Side-chain substitutions in a nanobody against a polyketide cyclase/dehydrase

The target was a polyketide cyclase/dehydrase from Ustilaginaceae.

Target sequence: MSNPSHPPSRVIETTIHISAPLPTIRSILLDFQSYPTWSRFIASITPPSSSTELSIGTPLTVTLNPPGGSTMALTPHVVHLDDKGFGWQGHLANVTGLLDGKHLFLLEEEEEEEGGEGGTIFRHREEFGGVLYTPLMSWLGMGSRTKDGFEVFGEALKKRAEEVAGKQLS

Starting nanobody, numbered sequentially along the chain: QVQLQESGGGLVQPGGSLRLSCAASGSISSIDFIGWYRQPPGKQREWVATIFSNGHTYYADSVKGRFAISRDNAKNTVYLQMNDLKPEDTAVYYCNAFKDFGQSWGQGTQVTVSS

Co-folded model of the target and the binder:
């Protein structure tokens, strides 16, 4: 019988509140050339040219520094891009169906309370598939190390975005 | 990082057998998993089999029942026993070691299945 290789809904996700407007955070996420100045977990994102226009299907070269792991290079392609987020699809060893990951950077504005300050929720999410999901994510602990990296990235993004927003107020 | 060298490829008739070796420059007991991949002529690289440090093995459907992956920690070598070879198994075979998110590839060994 057919047993699906893995459920497409296997997910690692972190969230963090950032006291900055959504467009400010989005511009930081898409300013790939500046990543080395603020981001350790995602060391670089390099599109094929310094084009001013990113689009669905654009290949990227991504370098990661997972906590406690070796530097890792990926060659994913863009699969999500709108005014509230961006994301890519990667494949272990460039082989579809082995371990596939859809990596998402998602933003959602919070409603302001009267007299208060609004903010933005950043969701850092990976949706996994592939036949090796369980041995890699569970047995080898890659899932928990991925989640740790997402938390480190979220804190770095929060710090950067709140610095930028603070300068905009003064 | 770890260096890998494949060997054991060659020309074989359909129905024949070959054993490939992937020799590592360091201890394979510390490597998370080692896999075999192949690139048929004019096609993209595809996965063949994987063996994890705990001994569990996984196979692509196209080779299940014909190929067996194994490891010898004392020799720092992973093997791919290929039985009942078919012309569609013709490819350059590569091993890949994965440790702590890093990957190392071997240079490949040619397997040709031809009558």
């Amino acid at each position: 019988m057919s047993n699906p290789s893995h459920p497409p809904s296997r997910v690692i996700e972190t969230t963090i509140h950032i006291s900055a407007p959504l467009p400010t955070i989005r511009s930081i996420l898409l300013d790939f050339q500046s990543y080395p100045t603020w981001s350790r977990f995602i060391a670089s994102i390099t599109p094929p040219s310094s084009s001013t226009e990113l689009s669905i299907g654009t290949p990227l070269t991504v370098t990661l520094n997972p906590p406690g792991g070796s530097t890792m290079a990926l060659t994913p392609h863009v699969v999500h891009l709108d005014d509230k987020g961006f994301g890519w699809q990667g494949h272990l060893a460039n082989v579809t169906g082995l371990l596939d990951g859809k990596h998402l950077f998602l933003l959602e504005e919070e409603e302001e309370e009267e007299g208060g300050e609004g903010g933005t929720i950043f969701r850092h999410r990976e949706e996994f598939g592939g036949v090796l999901y369980t041995p890699l994510m569970s047995w080898l602990g890659m899932g928990s190390r991925t989640k740790d990296g997402f938390e480190v990235f979220g804190e770095a993004l929060k710090k950067r975005a709140e610095e930028v927003a603070g300068k905009q107020l003064s | 990082q770890v260096q890998l060298q494949e060997s054991g490829g060659g020309l074989v008739q359909p129905g024949g057998s070959l054993r490939l070796s992937c020799a590592a420059s360091g201890s394979i007991s510390s490597i998370d998993f080692i896999g075999w991949y192949r690139q048929p002529p004019g096609k993209q690289r595809e996965w063949v089999a994987t063996i994890f440090s705990n001994g569990h093995t996984y196979y692509a459907d196209s080779v299940k029942g014909r190929f067996a992956i194994s490891r010898d920690n004392a020799k720092n070598t992973v093997y791919l026993q290929m039985n009942d070879l078919k012309p569609e198994d013709t490819a350059v075979y590569y091993c890949n070691a994965f440790k702590d998110f890093g990957q190392s590839w071997g240079q490949g060994t040619q397997v040709t299945v031809s009558s």

All structures and binding outcomes described here were computed, and none was measured.

Trial 1 made F52A in the binder's CDR2, where Phe52 lay against target Leu132, Pro135, Leu136 and Leu140. The variant scored far below the starting design, the first incumbent. No reliable binding pose emerged, probably because a methyl group could not cover the hydrophobic patch that the ring had occupied.

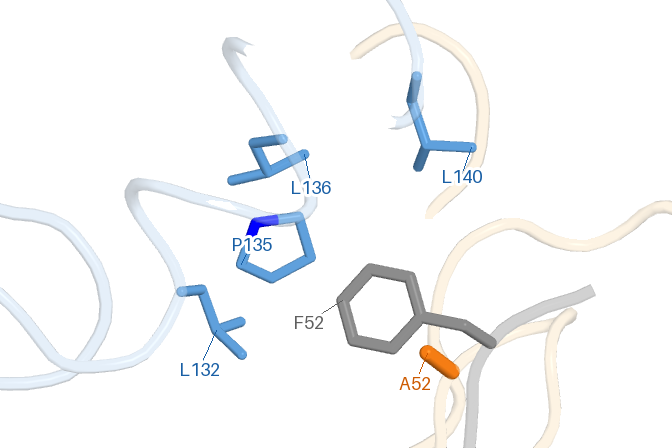
F52A near target Leu132, Pro135, Leu136 and Leu140, with the old side chain gray, the new one orange and target residues blue. Only one of the repeated predictions is pictured each time, with dashes for its possible hydrogen bonds; the description keeps to bonds found in a majority of the models.

Trial 2 combined F33W/D100W. In CDR1, Phe33 touched target Leu136 and Leu140; in CDR3, Asp100 formed a backbone hydrogen bond with target Ser70 and a salt bridge with target Arg145. The pair was predicted to be very damaging, and the binder could not be placed with confidence. Either bulky indole, or the loss of the polar aspartate, might have been responsible.

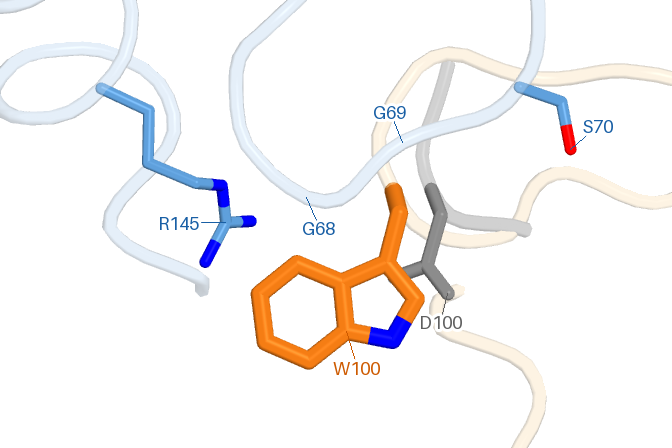
D100W beside target Gly68, Gly69, Ser70 and Arg145.

Trial 3, T50N/D100G, changed the same aspartate along with CDR2 Thr50, which contacted target Leu132. Predicted affinity was lower. Asn50 only grazed target Leu98 and Leu132, while Gly100 kept the backbone bond but had no salt bridge. Poorer packing, the lost link to target Arg145 and a more flexible loop were all plausible causes.

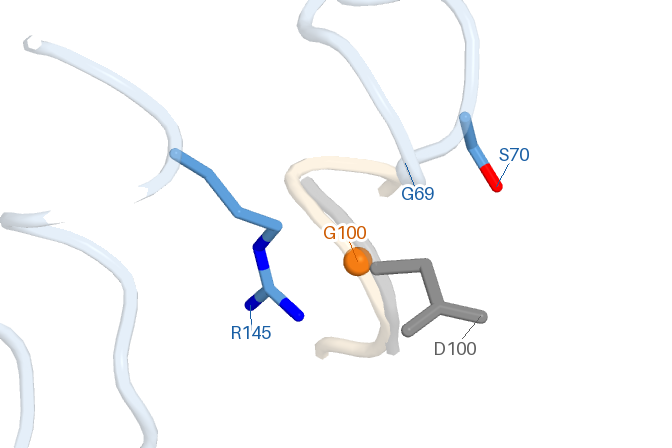
D100G beside target Gly69, Ser70 and Arg145.

Trial 4, F52H/D100G, replaced both the ring on the target's leucine-rich patch and the partner of target Arg145. It scored far below the incumbent and yielded no dependable pose. Histidine is smaller and more polar than phenylalanine and probably suited the patch poorly, although the glycine could also have contributed.

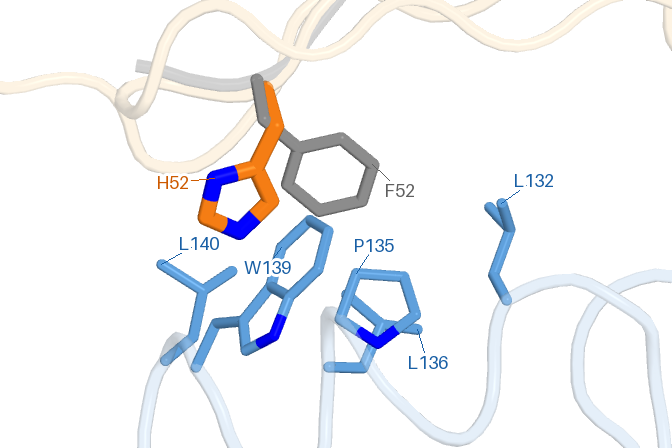
F52H laid onto the earlier design's pose, with target Leu132, Pro135, Leu136, Trp139 and Leu140.

Trial 5 made F101Y in CDR3, where Phe101 sat among target Pro66, Met72, Met142 and Arg145. The modelled interface improved, and this variant became the incumbent. Tyr101 preserved the packing and added a hydrogen bond to the backbone of target Met142, a likely source of the gain.

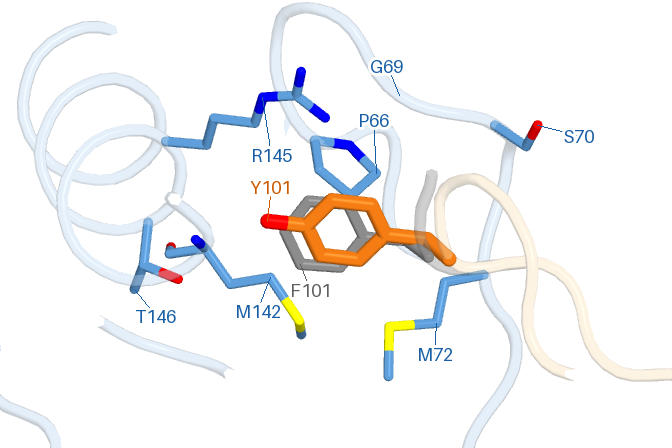
F101Y among target Pro66, Met72, Met142 and Arg145.

Trial 6 introduced F33E/Q103I. Phe33 rested on target Leu136 and Leu140, whereas CDR3 Gln103 merely brushed target Leu92 and Ala93. The combination was predicted to be severely harmful, with no trustworthy pose. Placing a carboxylate among leucines was the likelier problem, but it was not tested alone.

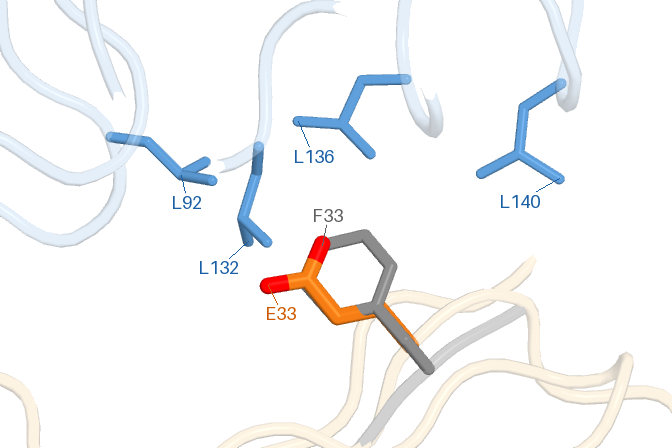
F33E laid onto the earlier design's pose, with target Leu92, Leu132, Leu136 and Leu140.

Trial 7 paired Y58F/G102A. Tyr58 in CDR2 contacted target Leu132 and Pro135, and Gly102 in CDR3 lightly touched target Ser70. Predicted affinity was higher, so both substitutions were carried forward. Phe58 kept those contacts and also reached target Trp139, while Ala102 just skimmed target Ser70 and Thr71. A less polar ring or a stiffer loop may have helped. Binder Tyr101 lost its hydrogen bond to target Met142, so that bond was apparently dispensable.

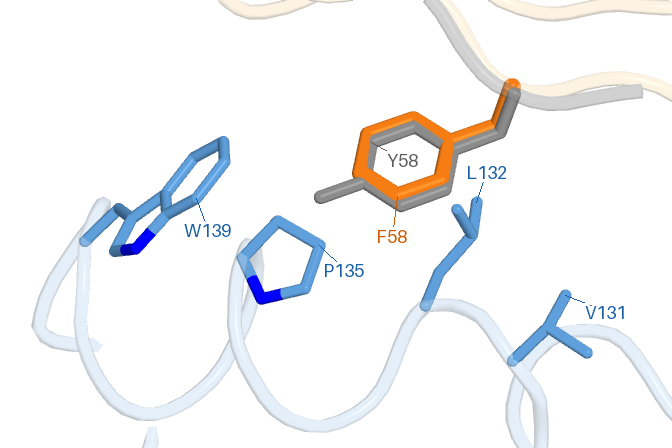
Y58F near target Val131, Leu132, Pro135 and Trp139.

Trial 8 made F58V/Y101F. Phe58 covered target Leu132, Pro135 and Trp139, and Tyr101 now met target Pro66, Gly69, Met72, Met142 and Arg145. The modelled interface deteriorated sharply. Val58 held no persistent contact, Phe101 missed target Gly69, and binder Phe52 lost target Leu136. Valine was probably too short, and the reversion at 101 undid an earlier gain.

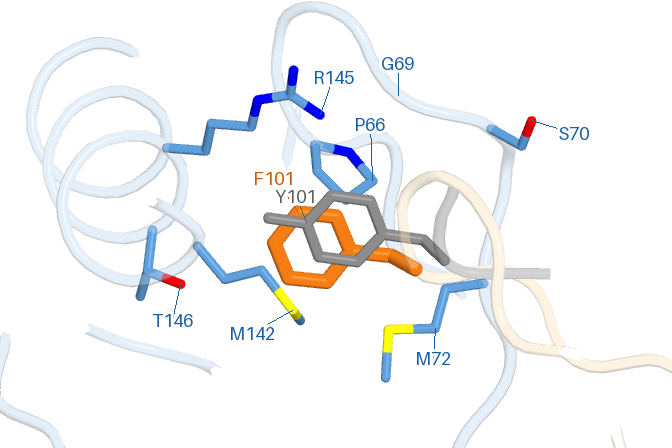
Y101F among target Pro66, Gly69, Met72, Met142 and Arg145.

Trial 9, F58M/Y101H, again replaced the rings facing target Pro135 and Met142, respectively. This variant scored far below the incumbent. Met58 reached target Val131, Leu132 and Pro135, but His101 no longer met target Met142 or Arg145, and CDR1 lost target Leu140. The smaller ring may have underfilled its site, though methionine's share of the loss was unknown.

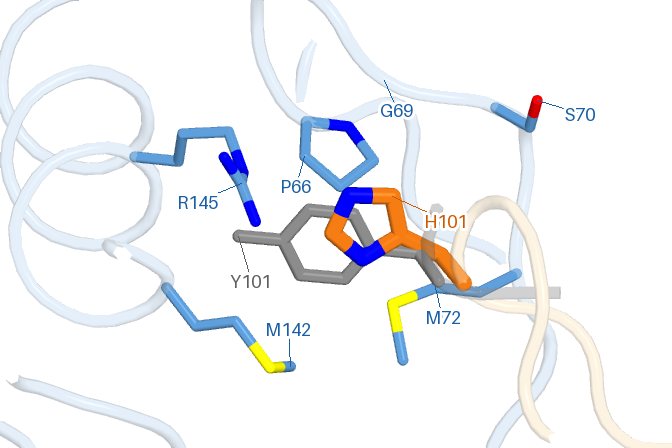
Y101H among target Pro66, Gly69, Met72, Met142 and Arg145.

Trial 10 tested Y101W alone, enlarging the ring that spanned target Pro66, Gly69, Met72, Met142 and Arg145. Predicted affinity was lower. Trp101 touched the same residues, so the contacts did not explain the decline.

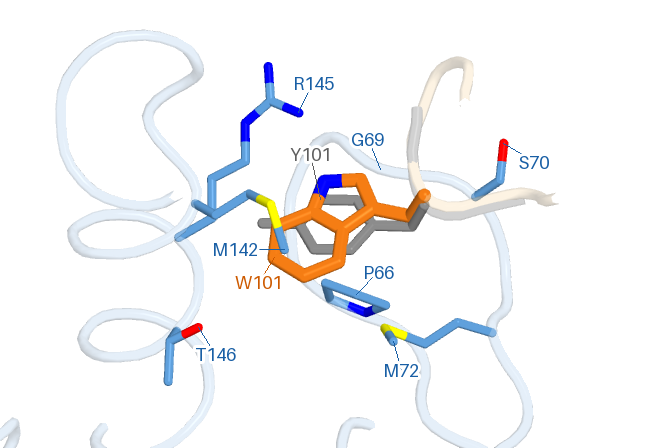
Y101W among target Pro66, Gly69, Met72, Met142 and Arg145.

Trial 11 made F52L, removing the aromatic ring from target Leu132, Pro135, Leu136 and Leu140. The substitution was predicted to be harmful. Leu52 contacted target Pro135 and Trp139 but none of those leucines, and binder Asp32 and Phe33 lost target Leu140. Hydrophobicity alone seemed insufficient without the ring's broad, flat shape.

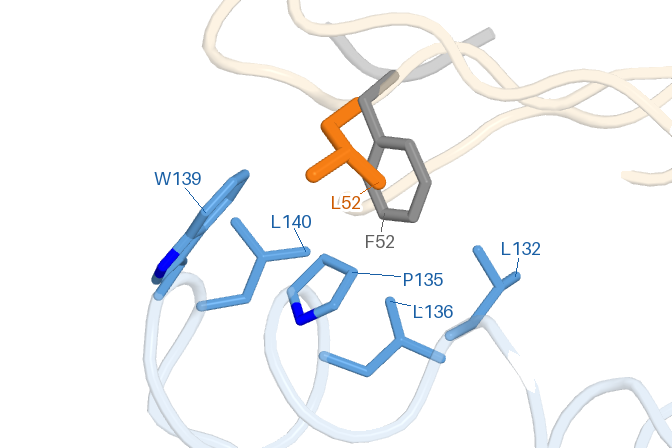
F52L near target Leu132, Pro135, Leu136, Trp139 and Leu140.

Trial 12, F52Y, added a hydroxyl to the ring lying on that same patch. Predicted affinity was much lower, and no reliable pose was found. The hydroxyl may have been crowded, or buried among nonpolar groups without a partner. The same chemical change had been favorable at binder position 101, where the target offered a backbone partner.

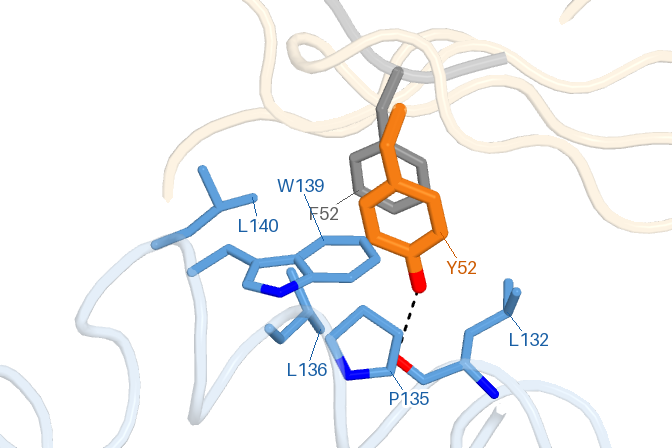
F52Y near target Leu132, Pro135, Leu136, Trp139 and Leu140.

Trial 13 made Y101K at the tyrosine whose neighbors included target Met72, Met142 and Arg145. The modelled interface deteriorated greatly. Lys101 lay against target Ser70 only, and binder Phe98 lost target Met142. A flexible, positively charged chain was probably a poor replacement for a ring between methionines and an arginine.

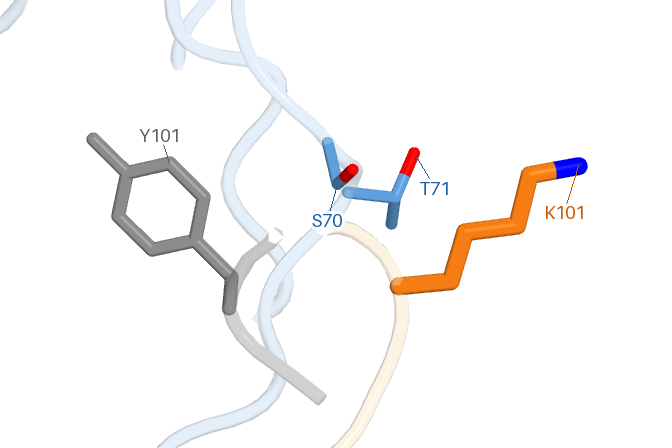
Y101K with the old binder laid onto the new pose, beside target Ser70 and Thr71.

Trial 14 combined T50I/D100N. Thr50 by now scarcely reached target Leu132, while Asp100 touched target Gly69, hydrogen-bonded to Ser70 and formed the salt bridge with Arg145. The pair was predicted to be advantageous and gave the new incumbent. Ile50 settled against target Leu98. Asn100 retained the backbone bonds to target Ser70 and hydrogen-bonded to target Arg145 and the Gly68 backbone. Added nonpolar packing, the amide's ability to both donate and accept hydrogen bonds, or both could explain the gain.

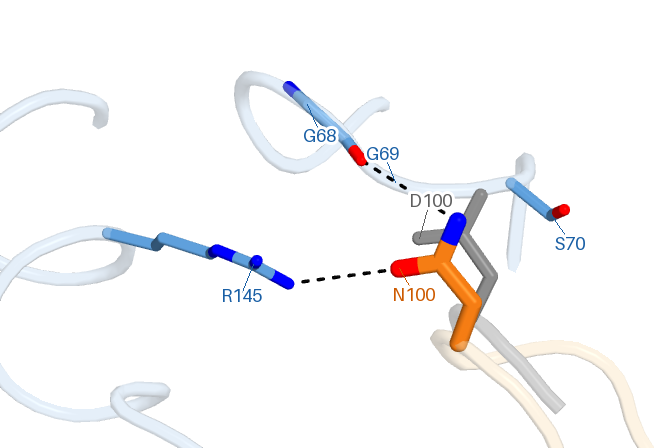
D100N beside target Gly68, Gly69, Ser70 and Arg145.

Trial 15 introduced F58T/Y101F, with Phe58 resting on target Leu132 and Pro135, and Tyr101 still between the target's Pro66 loop and Met142 helix. It scored far below the incumbent. Thr58 made no lasting contact, and Phe101 lost target Gly69 and Arg145. As with valine, a short side chain at 58 probably left the surface uncovered, but the change at 101 again confounded the result.

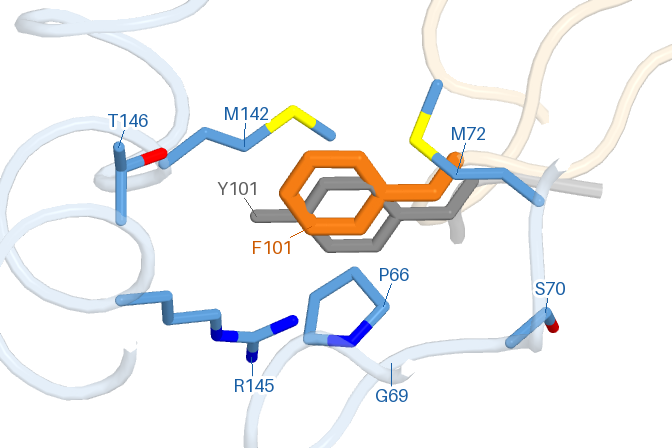
Y101F among target Pro66, Gly69, Met72, Met142 and Arg145.

Trial 16 made F52P/N100Y. Phe52 contacted target Leu132, Pro135 and Leu136, and Asn100 bonded to target Gly68, Ser70 and Arg145. Together the substitutions were predicted to be very damaging. Pro52 had no stable contact, and Tyr100 only grazed target Ser70. Losing hydrophobic packing and a polar network at once probably accounted for the drop.

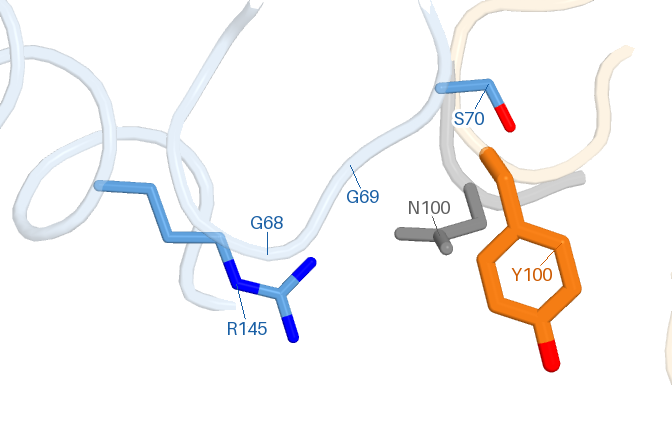
N100Y beside target Gly68, Gly69, Ser70 and Arg145.

Trial 17, N100Q/Q103E, lengthened the amide in that network and put a charge where Gln103 brushed target Leu92 and Ala93. The pair was predicted to be tolerated, scoring about level with the incumbent, which was retained. Gln100 kept the backbone bonds to target Ser70 but not the bonds to Gly68 and Arg145, and Glu103 stayed peripheral. Those lost bonds may therefore have contributed little.

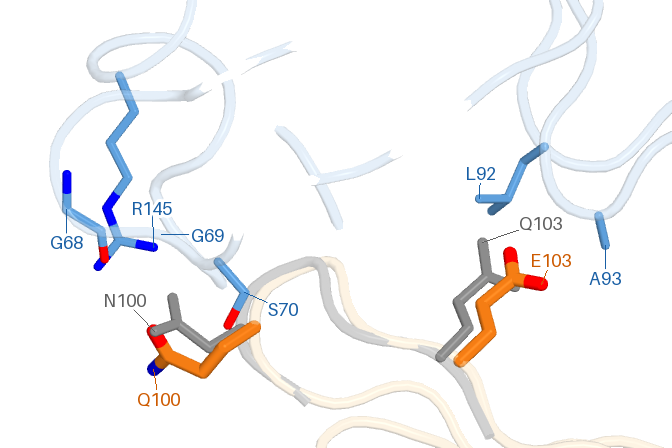
N100Q/Q103E with target Gly68, Ser70, Leu92, Ala93 and Arg145.

Trial 18 paired F33L/A102L. Phe33 lay on target Leu132 and Leu136, and Ala102 lightly touched target Ser70. Predicted affinity was essentially unchanged, and the incumbent stayed. Leu33 only skimmed the target leucines, whereas Leu102 pressed more closely on target Ser70. Both substitutions may have been harmless, or a loss and a gain may have cancelled.

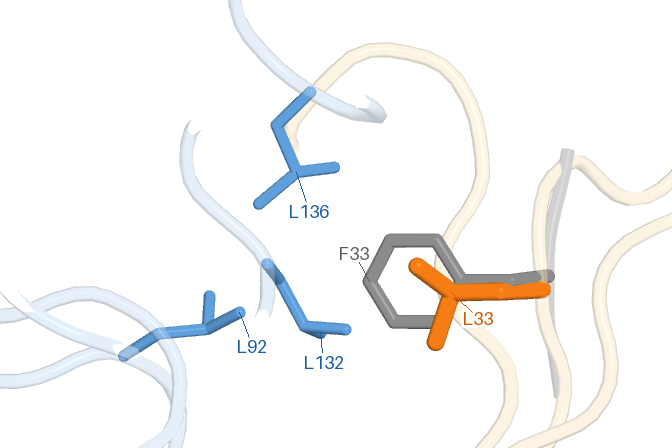
F33L near target Leu92, Leu132 and Leu136.

The best design overall carried T50I/Y58F/D100N/F101Y/G102A. It scored far above the starting nanobody, and its interface was predicted with confidence.

Final sequence: QVQLQESGGGLVQPGGSLRLSCAASGSISSIDFIGWYRQPPGKQREWVAIIFSNGHTFYADSVKGRFAISRDNAKNTVYLQMNDLKPEDTAVYYCNAFKNYAQSWGQGTQVTVSS

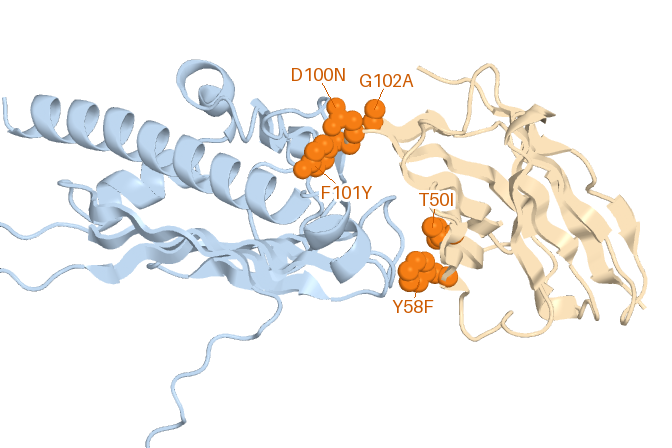
The whole final complex, with the target pale blue, the binder pale orange and side chains that differ from the start as orange spheres.

For this target, the predictions favored aromatic packing in two regions. On the patch around target Leu132, Pro135 and Leu136, binder position 52 did best with phenylalanine: leucine was worse, and alanine and tyrosine were far worse. Phenylalanine at 58 and isoleucine at 50, against target Leu98, extended the nonpolar surface, although each was tested only in a pair. In the site bounded by target Pro66, Met72, Met142 and Arg145, binder position 101 did best with tyrosine, ahead of phenylalanine and tryptophan and far ahead of lysine.

Beside it, the predictions favored a polar residue at 100 with its backbone bonded to target Ser70; asparagine or glutamine served, and a negative charge was unnecessary. Binder positions 102 and 103 appeared permissive. Binder Phe98 and the framework residues Tyr37, Trp47 and Trp105 covered the target loop from Leu92 to Leu98 but were never varied. On the weaker evidence of paired substitutions, the predictions also argued against glutamate or tryptophan at 33, short side chains at 58, histidine at 52 or 101, and glycine or a bulky aromatic at 100.